# Mutating an antibody Fv against 5-hydroxyisourate hydrolase

The starting design is an antibody Fv that sits across strands and neighbouring loops of its target, a bacterial 5-hydroxyisourate hydrolase.

Target sequence: MSTSPITTHVLDTSRGRPAEGVPVVLERLEDSGEAVVLGRGETDADGRLRDLLPPEPRPKPGTYRITFDTGAYFAAHGTTGFYPSVAITFHLRAPEEHHHVPLLLNPYGFSTYRGS

Starting design: VH: QVQLVESGGGVVRPGRSLRLSCAASGFTLRKYDMNWVRQAPGKGLEWVAYIAFFSTLKYYRDSVKGRFTISRDDSKNTLYLQMNSLRTEDTAVYYCARFGGDGKFGGGGFNYMDVWGLGTTVTVSS VL: DIVMTQSPLSLSVTPGEPASISCRSSQSVLLFYPYSVLDWYLQKPGHSPQLLIYLVSKRASGVPDRFSGSGSGTEYTLKISRVEAEDVGVYYCMQTGRTPYTFGQGTKLEIK

Predicted complex (target, then binder):
């Protein structure tokens, strides 16, 4: 079973652990300004979400946005965070390539990058 | 036993506000994306607003954007629609509706309204 | 906005006979090949709408197999193989792929 062509991993850097149970929505942003919801889920015990899309067909080139409900995550841990949510907009230009978009998260900061 | 029940409808003059509530029972609201849909007297169905299973992702039809706010309180298992600056064209029966499925094309799907409320009537007239 | 156009807008059918309702979209509702997010709803007189068909062709729980959906691209069809008295109401197609989500105008089905 292949994984989604777009994946994420959330690491809680304030705890040094994967962030389990983070709600996630994946969208494609059309040139017209419309948003198309393509999938949703929650991160697993390893902080990963591997099934946002089916493995085939490959997603079309375009602008995508992945949104994390970081507020719900920190509230569940009794922590006050600065971010009610985090949204990462990225280009998908090579549909045959895997696109991994991880989130390194703490209550008052985050980082993202294109991983592998 | 899955049920949605709307309340808060009524008769108001243009420019006033109403807040609609949608109480869910038989399921956990937190797991689902939700919608408001309306139907003017003698007319067809019209989508109004969407809120994702978490409250920061929302979409509205253009004619209500800036006036209406969809929200949810998952601890009360309740969906809301705050309607400000009401106009006569907002007169309708308002339904809340649940998007079913698991949010995945390879699984149970998503974006189909598998549970509808009973409706609450909003009349805006001078 | 994606305009959903239903045809016919009104349909009078002898019990036991088939019925067919078409829905045309102003642009493709193919969200992610092969998935089109196109649903069919029935609103019986005096009732809330109820889901019949989702993702073009999947029947909702409890919907009889005399109801079927098909189509692709911009053309979609709901068929009722043998109309029964309980099928009276207004049928709506809906796309939920692109905001704003939009319904067709409705097709009223009556018994002849």
């Amino acid at each position: 079973m292949s994984t989604s062509p777009i994946t994420t991993h959330v690491l809680d850097t304030s705890r040094g652990r994967p962030a389990e149970g983070v709600p996630v929505v994946l969208e494609r942003l059309e040139d017209s300004g419309e948003a198309v919801v393509l999938g949703r889920g929650e991160t697993d015990a390893d902080g990963r979400l591997r099934d946002l899309l089916p493995p085939e067909p490959r997603p079309k080139p375009g602008t995508y946005r992945i949104t994390f409900d970081t507020g719900a995550y920190f509230a569940a841990h009794g922590t006050t965070g600065f971010y009610p949510s985090v949204a990462i907009t990225f280009h998908l230009r090579a549909p045959e390539e895997h696109h991994h978009v991880p989130l390194l998260l703490n209550p008052y900061g985050f980082s993202t990058y294109r991983g592998s | 036993q899955v049920q949605l029940v709307e309340s808060g409808g009524g008769v108001v003059r243009p420019g006033r506000s109403l807040r609609l509530s949608c109480a869910a029972s038989g399921f956990t609201l937190r797991k689902y994306d939700m919608n408001w849909v309306r139907q003017a007297p003698g007319k067809g169905l019209e989508w109004v607003a969407y809120i994702a299973f978490f409250s920061t992702l929302k979409y509205y039809r253009d004619s209500v954007k800036g006036r209406f706010t969809i929200s949810r309180d998952d601890s009360k298992n309740t969906l809301y629609l705050q309607m400000n600056s009401l106009r006569t064209e907002d007169t309708a029966v308002y339904y809340c509706a649940r998007f079913g499925g698991d949010g995945k094309f390879g699984g149970g799907g998503f974006n189909y309204m598998d549970v509808w409320g009973l409706g609450t009537t909003v009349t805006v007239s001078s | 906005d994606i305009v959903m156009t239903q045809s016919p807008l009104s349909l009078s059918v002898t019990p036991g006979e088939p019925a067919s309702i078409s829905c045309r979209s102003s642009q493709s509702v193919l969200l992610f090949y092969p998935y089109s997010v196109l649903d069919w709803y029935l609103q019986k007189p005096g009732h809330s709408p109820q889901l019949l068909i989702y993702l073009v062709s999947k029947r909702a729980s409890g919907v009889p197999d005399r109801f079927s959906g098909s189509g692709s691209g911009t053309e979609y069809t709901l068929k009722i193989s043998r109309v029964e008295a309980e099928d009276v109401g207004v049928y709506y197609c809906m796309q939920t792929g692109r905001t704003p989500y939009t319904f067709g105008q409705g097709t009223k089905l009556e018994i002849k």

Numbering runs sequentially along each chain, and antibody residues are marked heavy or light. Heavy Phe53, Phe54 and Leu57 gather around target Val25, heavy Asp33 pairs with target Arg40, and CDR-H3 lies along target Val37 to Arg40. The light chain reaches target Val36 and the loop around Pro57. All structures and outcomes here are computed, and would take experiments to confirm.

## Light tyrosine 33 to valine

How would you characterise the binding outcome of light tyrosine 33 to valine?

Predicted binding is essentially unchanged. Tyrosine rests against target Pro57, whereas valine only grazes it, which suggests that this contact contributes little. The starting design remains the parent sequence, on which the next step builds.

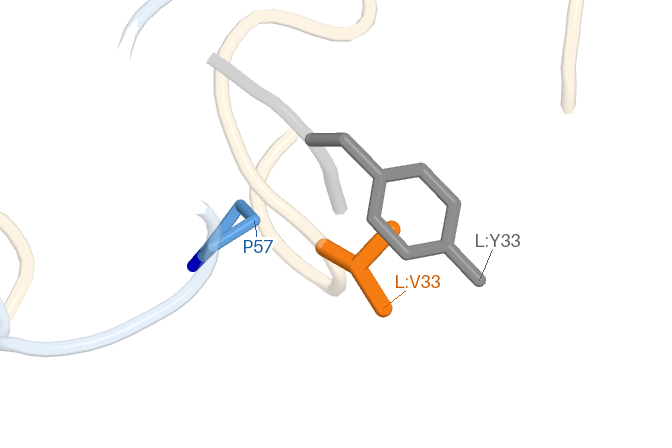
Light tyrosine 33 (gray) to valine (orange), beside target Pro57 (blue). Here and below, any dashes link polar atoms that lie close in one sampled model; a bond that most other predictions lack is treated as absent in the text.

## Heavy tyrosine 59 to glutamine

Is heavy tyrosine 59 to glutamine enhancing, neutral or detrimental for affinity?

It is predicted to be strongly detrimental. Tyrosine hydrogen-bonds to target Glu27 and Arg65 and lies against Ala35. The variant has no reliable modelled placement, but glutamine plausibly lacks the reach and rigidity to do the same.

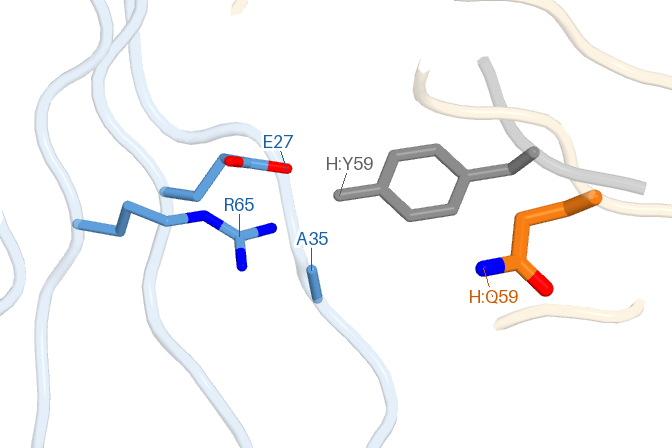
Heavy tyrosine 59 to glutamine, with target Glu27, Ala35 and Arg65.

## Heavy phenylalanine 53 to tyrosine

What's the verdict on heavy phenylalanine 53 to tyrosine?

Unfavourable, with much weaker predicted binding. Phenylalanine covers target Pro23, Val25 and Arg40. The variant cannot be positioned with confidence, so the contacts do not explain why an added hydroxyl costs so much.

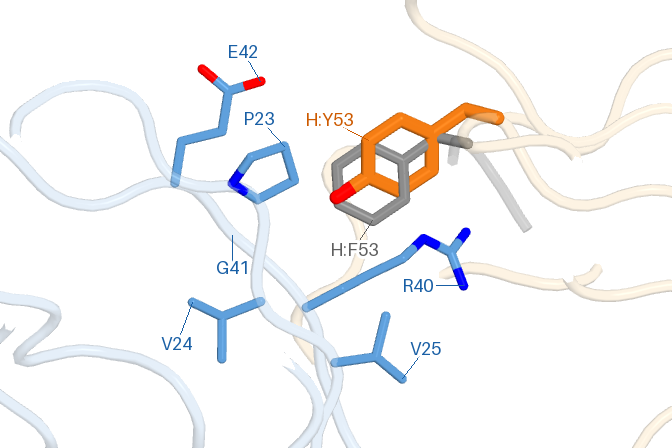
Heavy phenylalanine 53 to tyrosine, with target Pro23, Val25 and Arg40.

## Heavy glycine 108 to tyrosine

How is binding affected by heavy glycine 108 to tyrosine?

Very positively, in the prediction. This CDR-H3 glycine has no steady contact, while tyrosine lies against target Leu52, Leu53 and Pro54 and hydrogen-bonds through its backbone to Arg40. Covering that nonpolar patch probably helps.

The loop's other contacts shift too. Heavy Gly109 and Asn111 gain hydrogen bonds to target Leu38 and Arg40 respectively, while heavy Gly103 loses its bond to target Arg40, and heavy Phe105 and Phe110 lose some packing. The mutation joins the parent sequence.

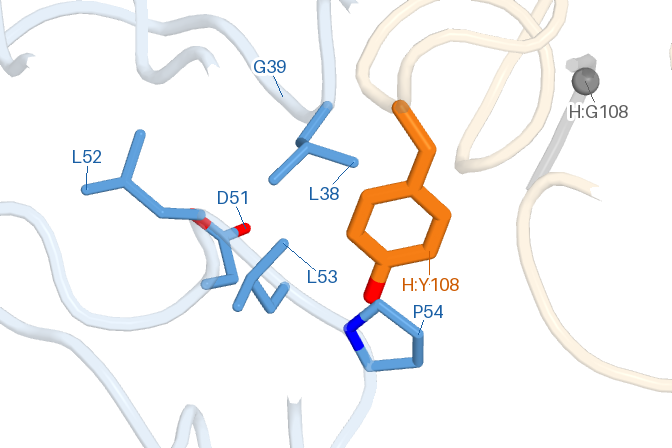
Heavy glycine 108 to tyrosine, with the old binder overlaid on the new pose near target Leu52, Leu53 and Pro54.

## Heavy phenylalanine 53 to glutamate

Does heavy phenylalanine 53 to glutamate give better affinity than the parent sequence has?

No, predicted affinity is far poorer. The ring contacts target Pro23, Val24, Val25, Arg40 and Gly41, and no dependable pose emerges with glutamate. A charged group probably suits this largely nonpolar site badly, even with an arginine nearby.

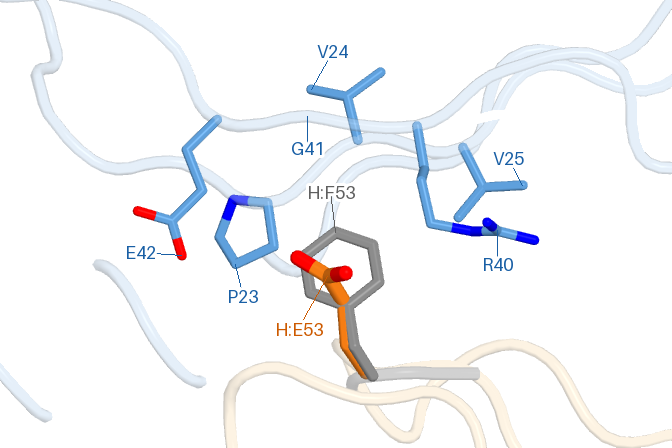
Heavy phenylalanine 53 to glutamate, overlaid on the earlier pose near target Pro23, Val25 and Arg40.

## Light phenylalanine 32 to tryptophan

What is the binding outcome of light phenylalanine 32 to tryptophan?

Modelled binding is greatly impaired. Phenylalanine meets target Pro54 and Pro57, whereas tryptophan trades Pro54 for Leu38. Heavy Gly109 and Asn111 lose their hydrogen bonds to the target, so the larger ring may disturb CDR-H3.

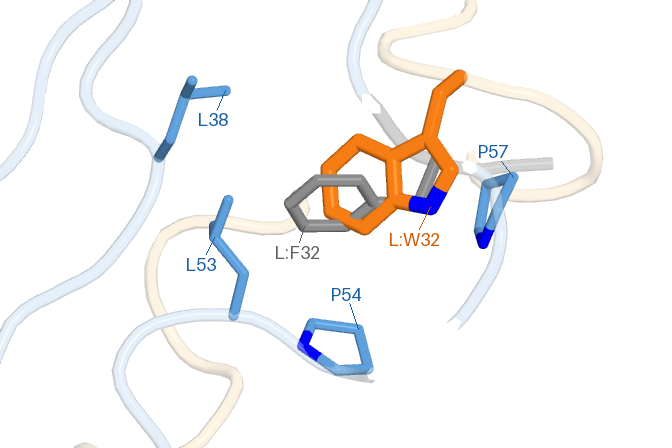
Light phenylalanine 32 to tryptophan, with target Leu38, Pro54 and Pro57.

## Heavy phenylalanine 54 to isoleucine

Would you classify heavy phenylalanine 54 to isoleucine as enhancing, neutral or detrimental?

Enhancing, for predicted affinity. Isoleucine keeps the contacts with target Pro23, Val24, Val25, Thr67 and Asp69 and adds Phe68, while heavy Thr56 gains a hydrogen bond to target Ser85. The smaller, branched side chain may let CDR-H2 settle more snugly on the strands. This mutation is carried forward.

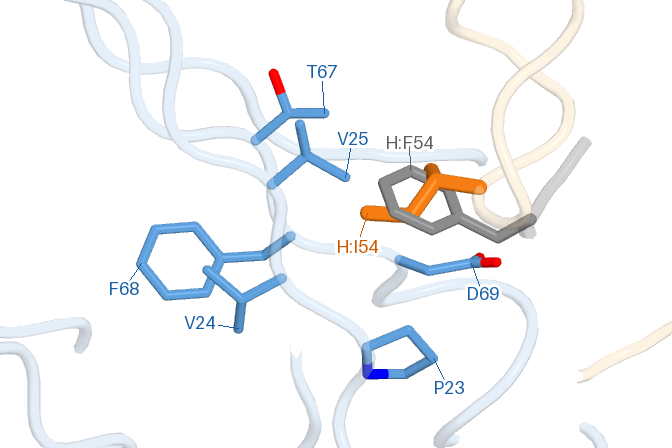
Heavy phenylalanine 54 to isoleucine, with target Val25, Thr67 and Phe68.

## Light arginine 98 to lysine

What's the verdict on light arginine 98 to lysine?

Neutral, with expected binding about the same. Lysine keeps the packing against target Glu30, Glu34 and Val36. It loses arginine's salt bridges to those glutamates but also avoids the like charges of target Arg28 and Lys60, so the effects may cancel. Arginine stays.

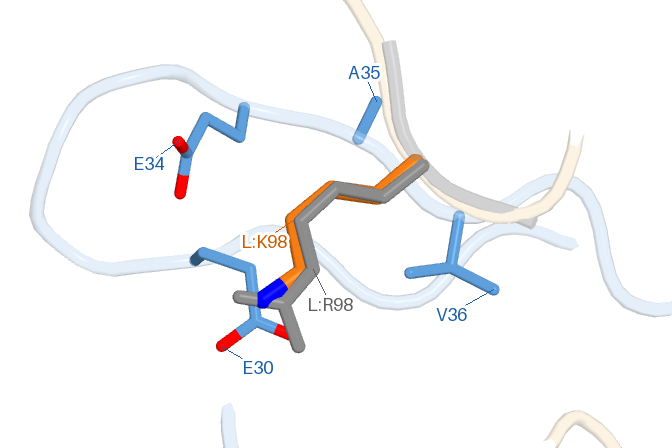
Light arginine 98 to lysine, with target Glu30, Glu34 and Val36.

## Light threonine 99 to tyrosine

How does light threonine 99 to tyrosine affect binding?

Very negatively, as modelled. Threonine hydrogen-bonds to the backbone of target Ala35 through both its own backbone and its hydroxyl. Tyrosine loses these bonds and only brushes target Glu34, Ala35 and Val37, while heavy Thr56 and Tyr59 lose some packing. It is probably too bulky to sit close to this strand.

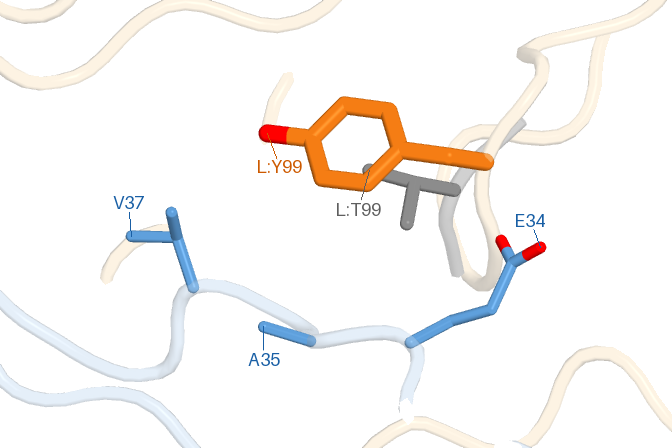
Light threonine 99 to tyrosine, with target Glu34, Ala35 and Val37.

## Heavy glycine 107 to arginine

Does heavy glycine 107 to arginine improve on the parent sequence's affinity?

No, computed affinity is about equal. Arginine preserves glycine's backbone hydrogen bond with target Arg40 and adds a salt bridge to Asp51. The cost of desolvating and ordering a long charged side chain may offset that gain. Glycine stays.

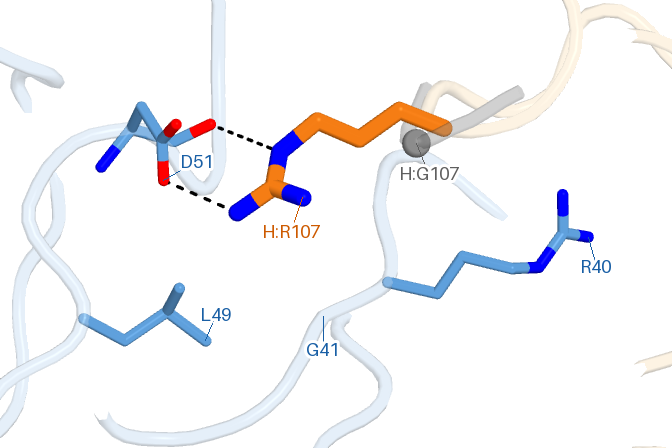
Heavy glycine 107 to arginine, with target Arg40 and Asp51.

## Light threonine 99 to arginine

How would you characterise binding after light threonine 99 to arginine?

It is predicted to be severely impaired. Arginine still hydrogen-bonds to target Ala35, but threonine's backbone-to-backbone pairing is gone, and heavy Tyr59 loses packing against target Glu27 and Ala35. New CDR-L1 contacts do not compensate. As with tyrosine, a large side chain seems to disrupt the pairing.

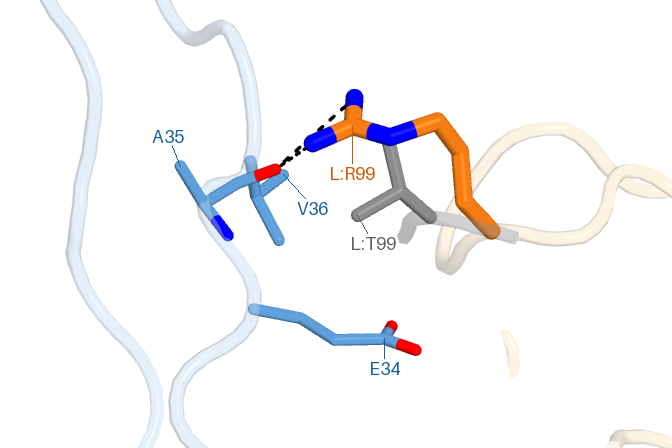
Light threonine 99 to arginine, with target Glu34, Ala35 and Val36.

## Heavy aspartate 33 to glutamate

Is heavy aspartate 33 to glutamate enhancing, neutral or detrimental?

Detrimental to predicted affinity. Both acids touch target Arg40 and form a salt bridge with it, so the contacts do not explain the drop. The longer side chain may fit less comfortably.

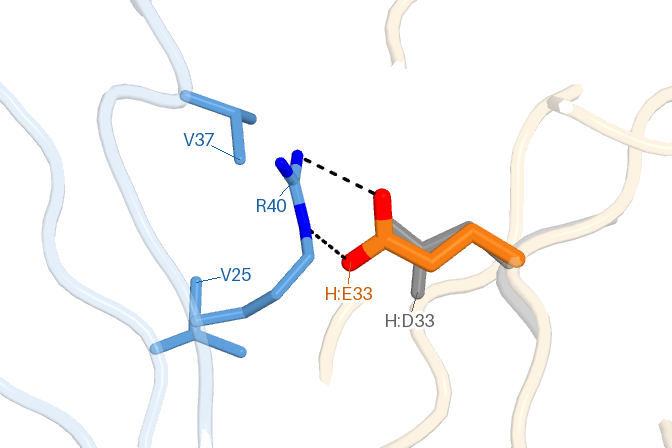
Heavy aspartate 33 to glutamate, with target Val25, Val37 and Arg40.

## Heavy leucine 57 to tyrosine

What's the verdict on heavy leucine 57 to tyrosine?

Unfavourable, with binding expected to be far weaker. Leucine nestles against target Val25 and Glu27. The variant finds no convincing placement, perhaps because the ring needs more room than this site offers.

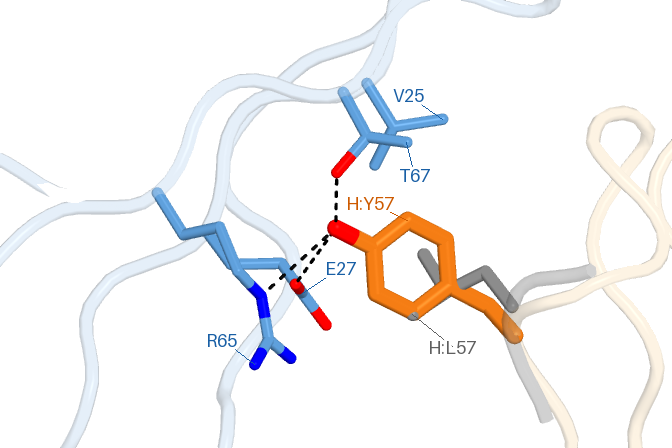
Heavy leucine 57 to tyrosine, with target Val25, Glu27 and Arg65.

## Heavy phenylalanine 53 to tyrosine, alongside heavy Ile54 and Tyr108

How is binding affected by heavy phenylalanine 53 to tyrosine in the current parent sequence?

It isn't, really, according to the prediction. Tyrosine retains the packing against target Pro23, Val25 and Arg40 and hydrogen-bonds to the backbone of Val24 and Gly41, which may just repay the cost of burying its hydroxyl. Phenylalanine stays.

The same mutation fares far worse in the starting design, so its effect appears to depend on context. These steps do not separate the roles of heavy Ile54 and Tyr108 in that difference.

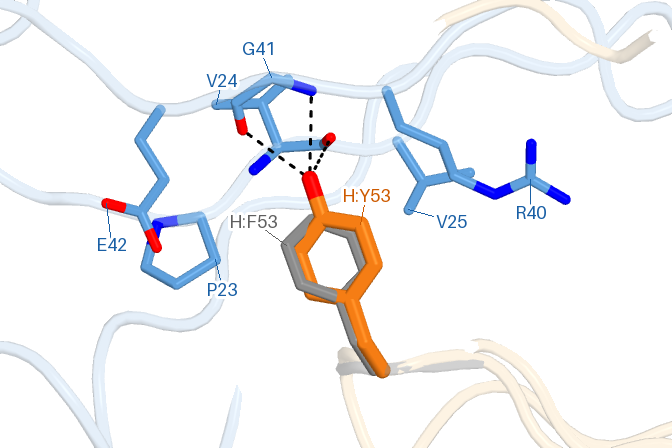
Heavy phenylalanine 53 to tyrosine, with target Val24, Arg40 and Gly41.

## Light glycine 97 to tyrosine

Does light glycine 97 to tyrosine give better affinity than the parent sequence has?

Yes, predicted affinity is better. Glycine scarcely reaches target Ala35 and Val36, whereas tyrosine leans on Val36 and hydrogen-bonds to Arg28. These gains apparently outweigh the lost salt bridge between light Arg98 and target Glu30. The mutation is kept.

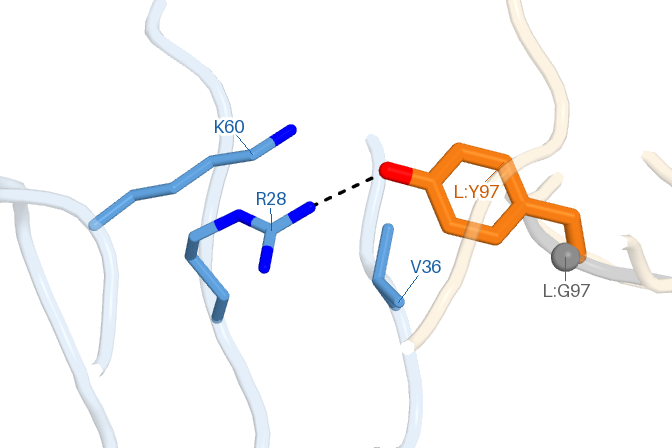
Light glycine 97 to tyrosine, with target Arg28, Val36 and Lys60.

## Light leucine 30 to arginine

What is the binding outcome of light leucine 30 to arginine?

Computed binding is about unchanged. Neither residue makes lasting contact with the target, which probably explains why the added charge matters little. Leucine stays.

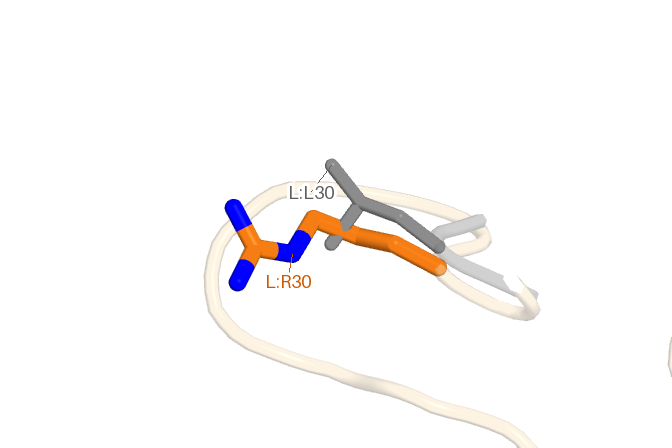
Light leucine 30 to arginine, with no target residue close enough to draw.

## Heavy isoleucine 54 to asparagine

Would you classify heavy isoleucine 54 to asparagine as enhancing, neutral or detrimental?

Strongly detrimental to modelled affinity. Asparagine keeps contact with target Pro23 and Asp69 but loses Val24, Val25 and Thr67. Heavy Thr56 also shifts from target Ser85 to Thr67 and Asp69. A polar amide seems a poor substitute where nonpolar isoleucine and phenylalanine both fit.

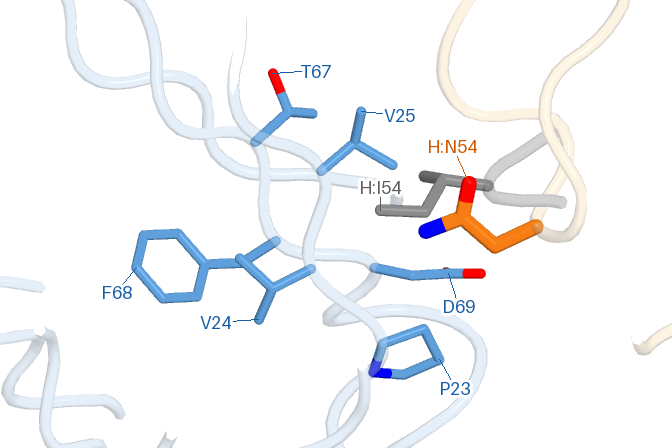
Heavy isoleucine 54 to asparagine, with target Pro23, Val25 and Asp69.

## The resulting design

The best design in the series combines heavy glycine 108 to tyrosine, heavy phenylalanine 54 to isoleucine and light glycine 97 to tyrosine. It is predicted to bind far better than the starting design, and its interface is modelled with confidence.

Final design: VH: QVQLVESGGGVVRPGRSLRLSCAASGFTLRKYDMNWVRQAPGKGLEWVAYIAFISTLKYYRDSVKGRFTISRDDSKNTLYLQMNSLRTEDTAVYYCARFGGDGKFGGYGFNYMDVWGLGTTVTVSS VL: DIVMTQSPLSLSVTPGEPASISCRSSQSVLLFYPYSVLDWYLQKPGHSPQLLIYLVSKRASGVPDRFSGSGSGTEYTLKISRVEAEDVGVYYCMQTYRTPYTFGQGTKLEIK

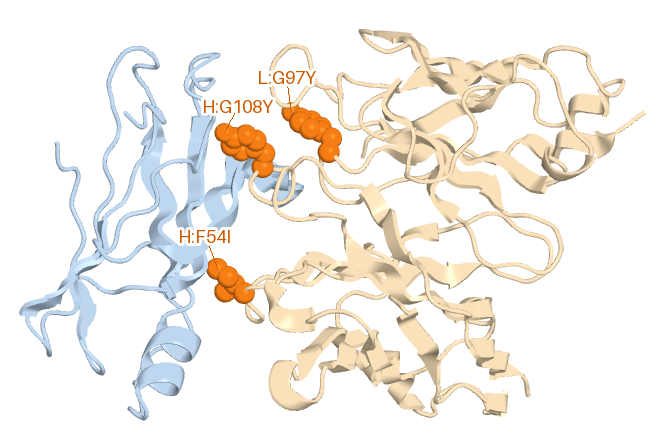
The final complex, with the target pale blue, the binder pale orange and side chains that differ from the start as orange spheres.

## What this target wants from a binder

The predictions favour nonpolar cover around target Pro23 and Val25: an aromatic ring at heavy 53, isoleucine at heavy 54 and leucine at heavy 57. They also favour tyrosine over glycine at heavy 108, against target Leu52 to Pro54, and at light 97, beside target Val36 and Arg28.

The preferred polar contacts appear to depend on side-chain length. Heavy Asp33 suits target Arg40, heavy Tyr59 reaches target Glu27 and Arg65, and compact light Thr99 pairs with the backbone of target Ala35. CDR-H3 adds backbone bonds to target Leu38 and Arg40.

The predictions argue against glutamate at heavy 33 or 53, asparagine at heavy 54, glutamine at heavy 59, and extra bulk at heavy 57, light 32 or light 99. Light 30, 33 and 98 and heavy 107 tolerate the mutations tried but gain nothing from them, even where a new salt bridge forms.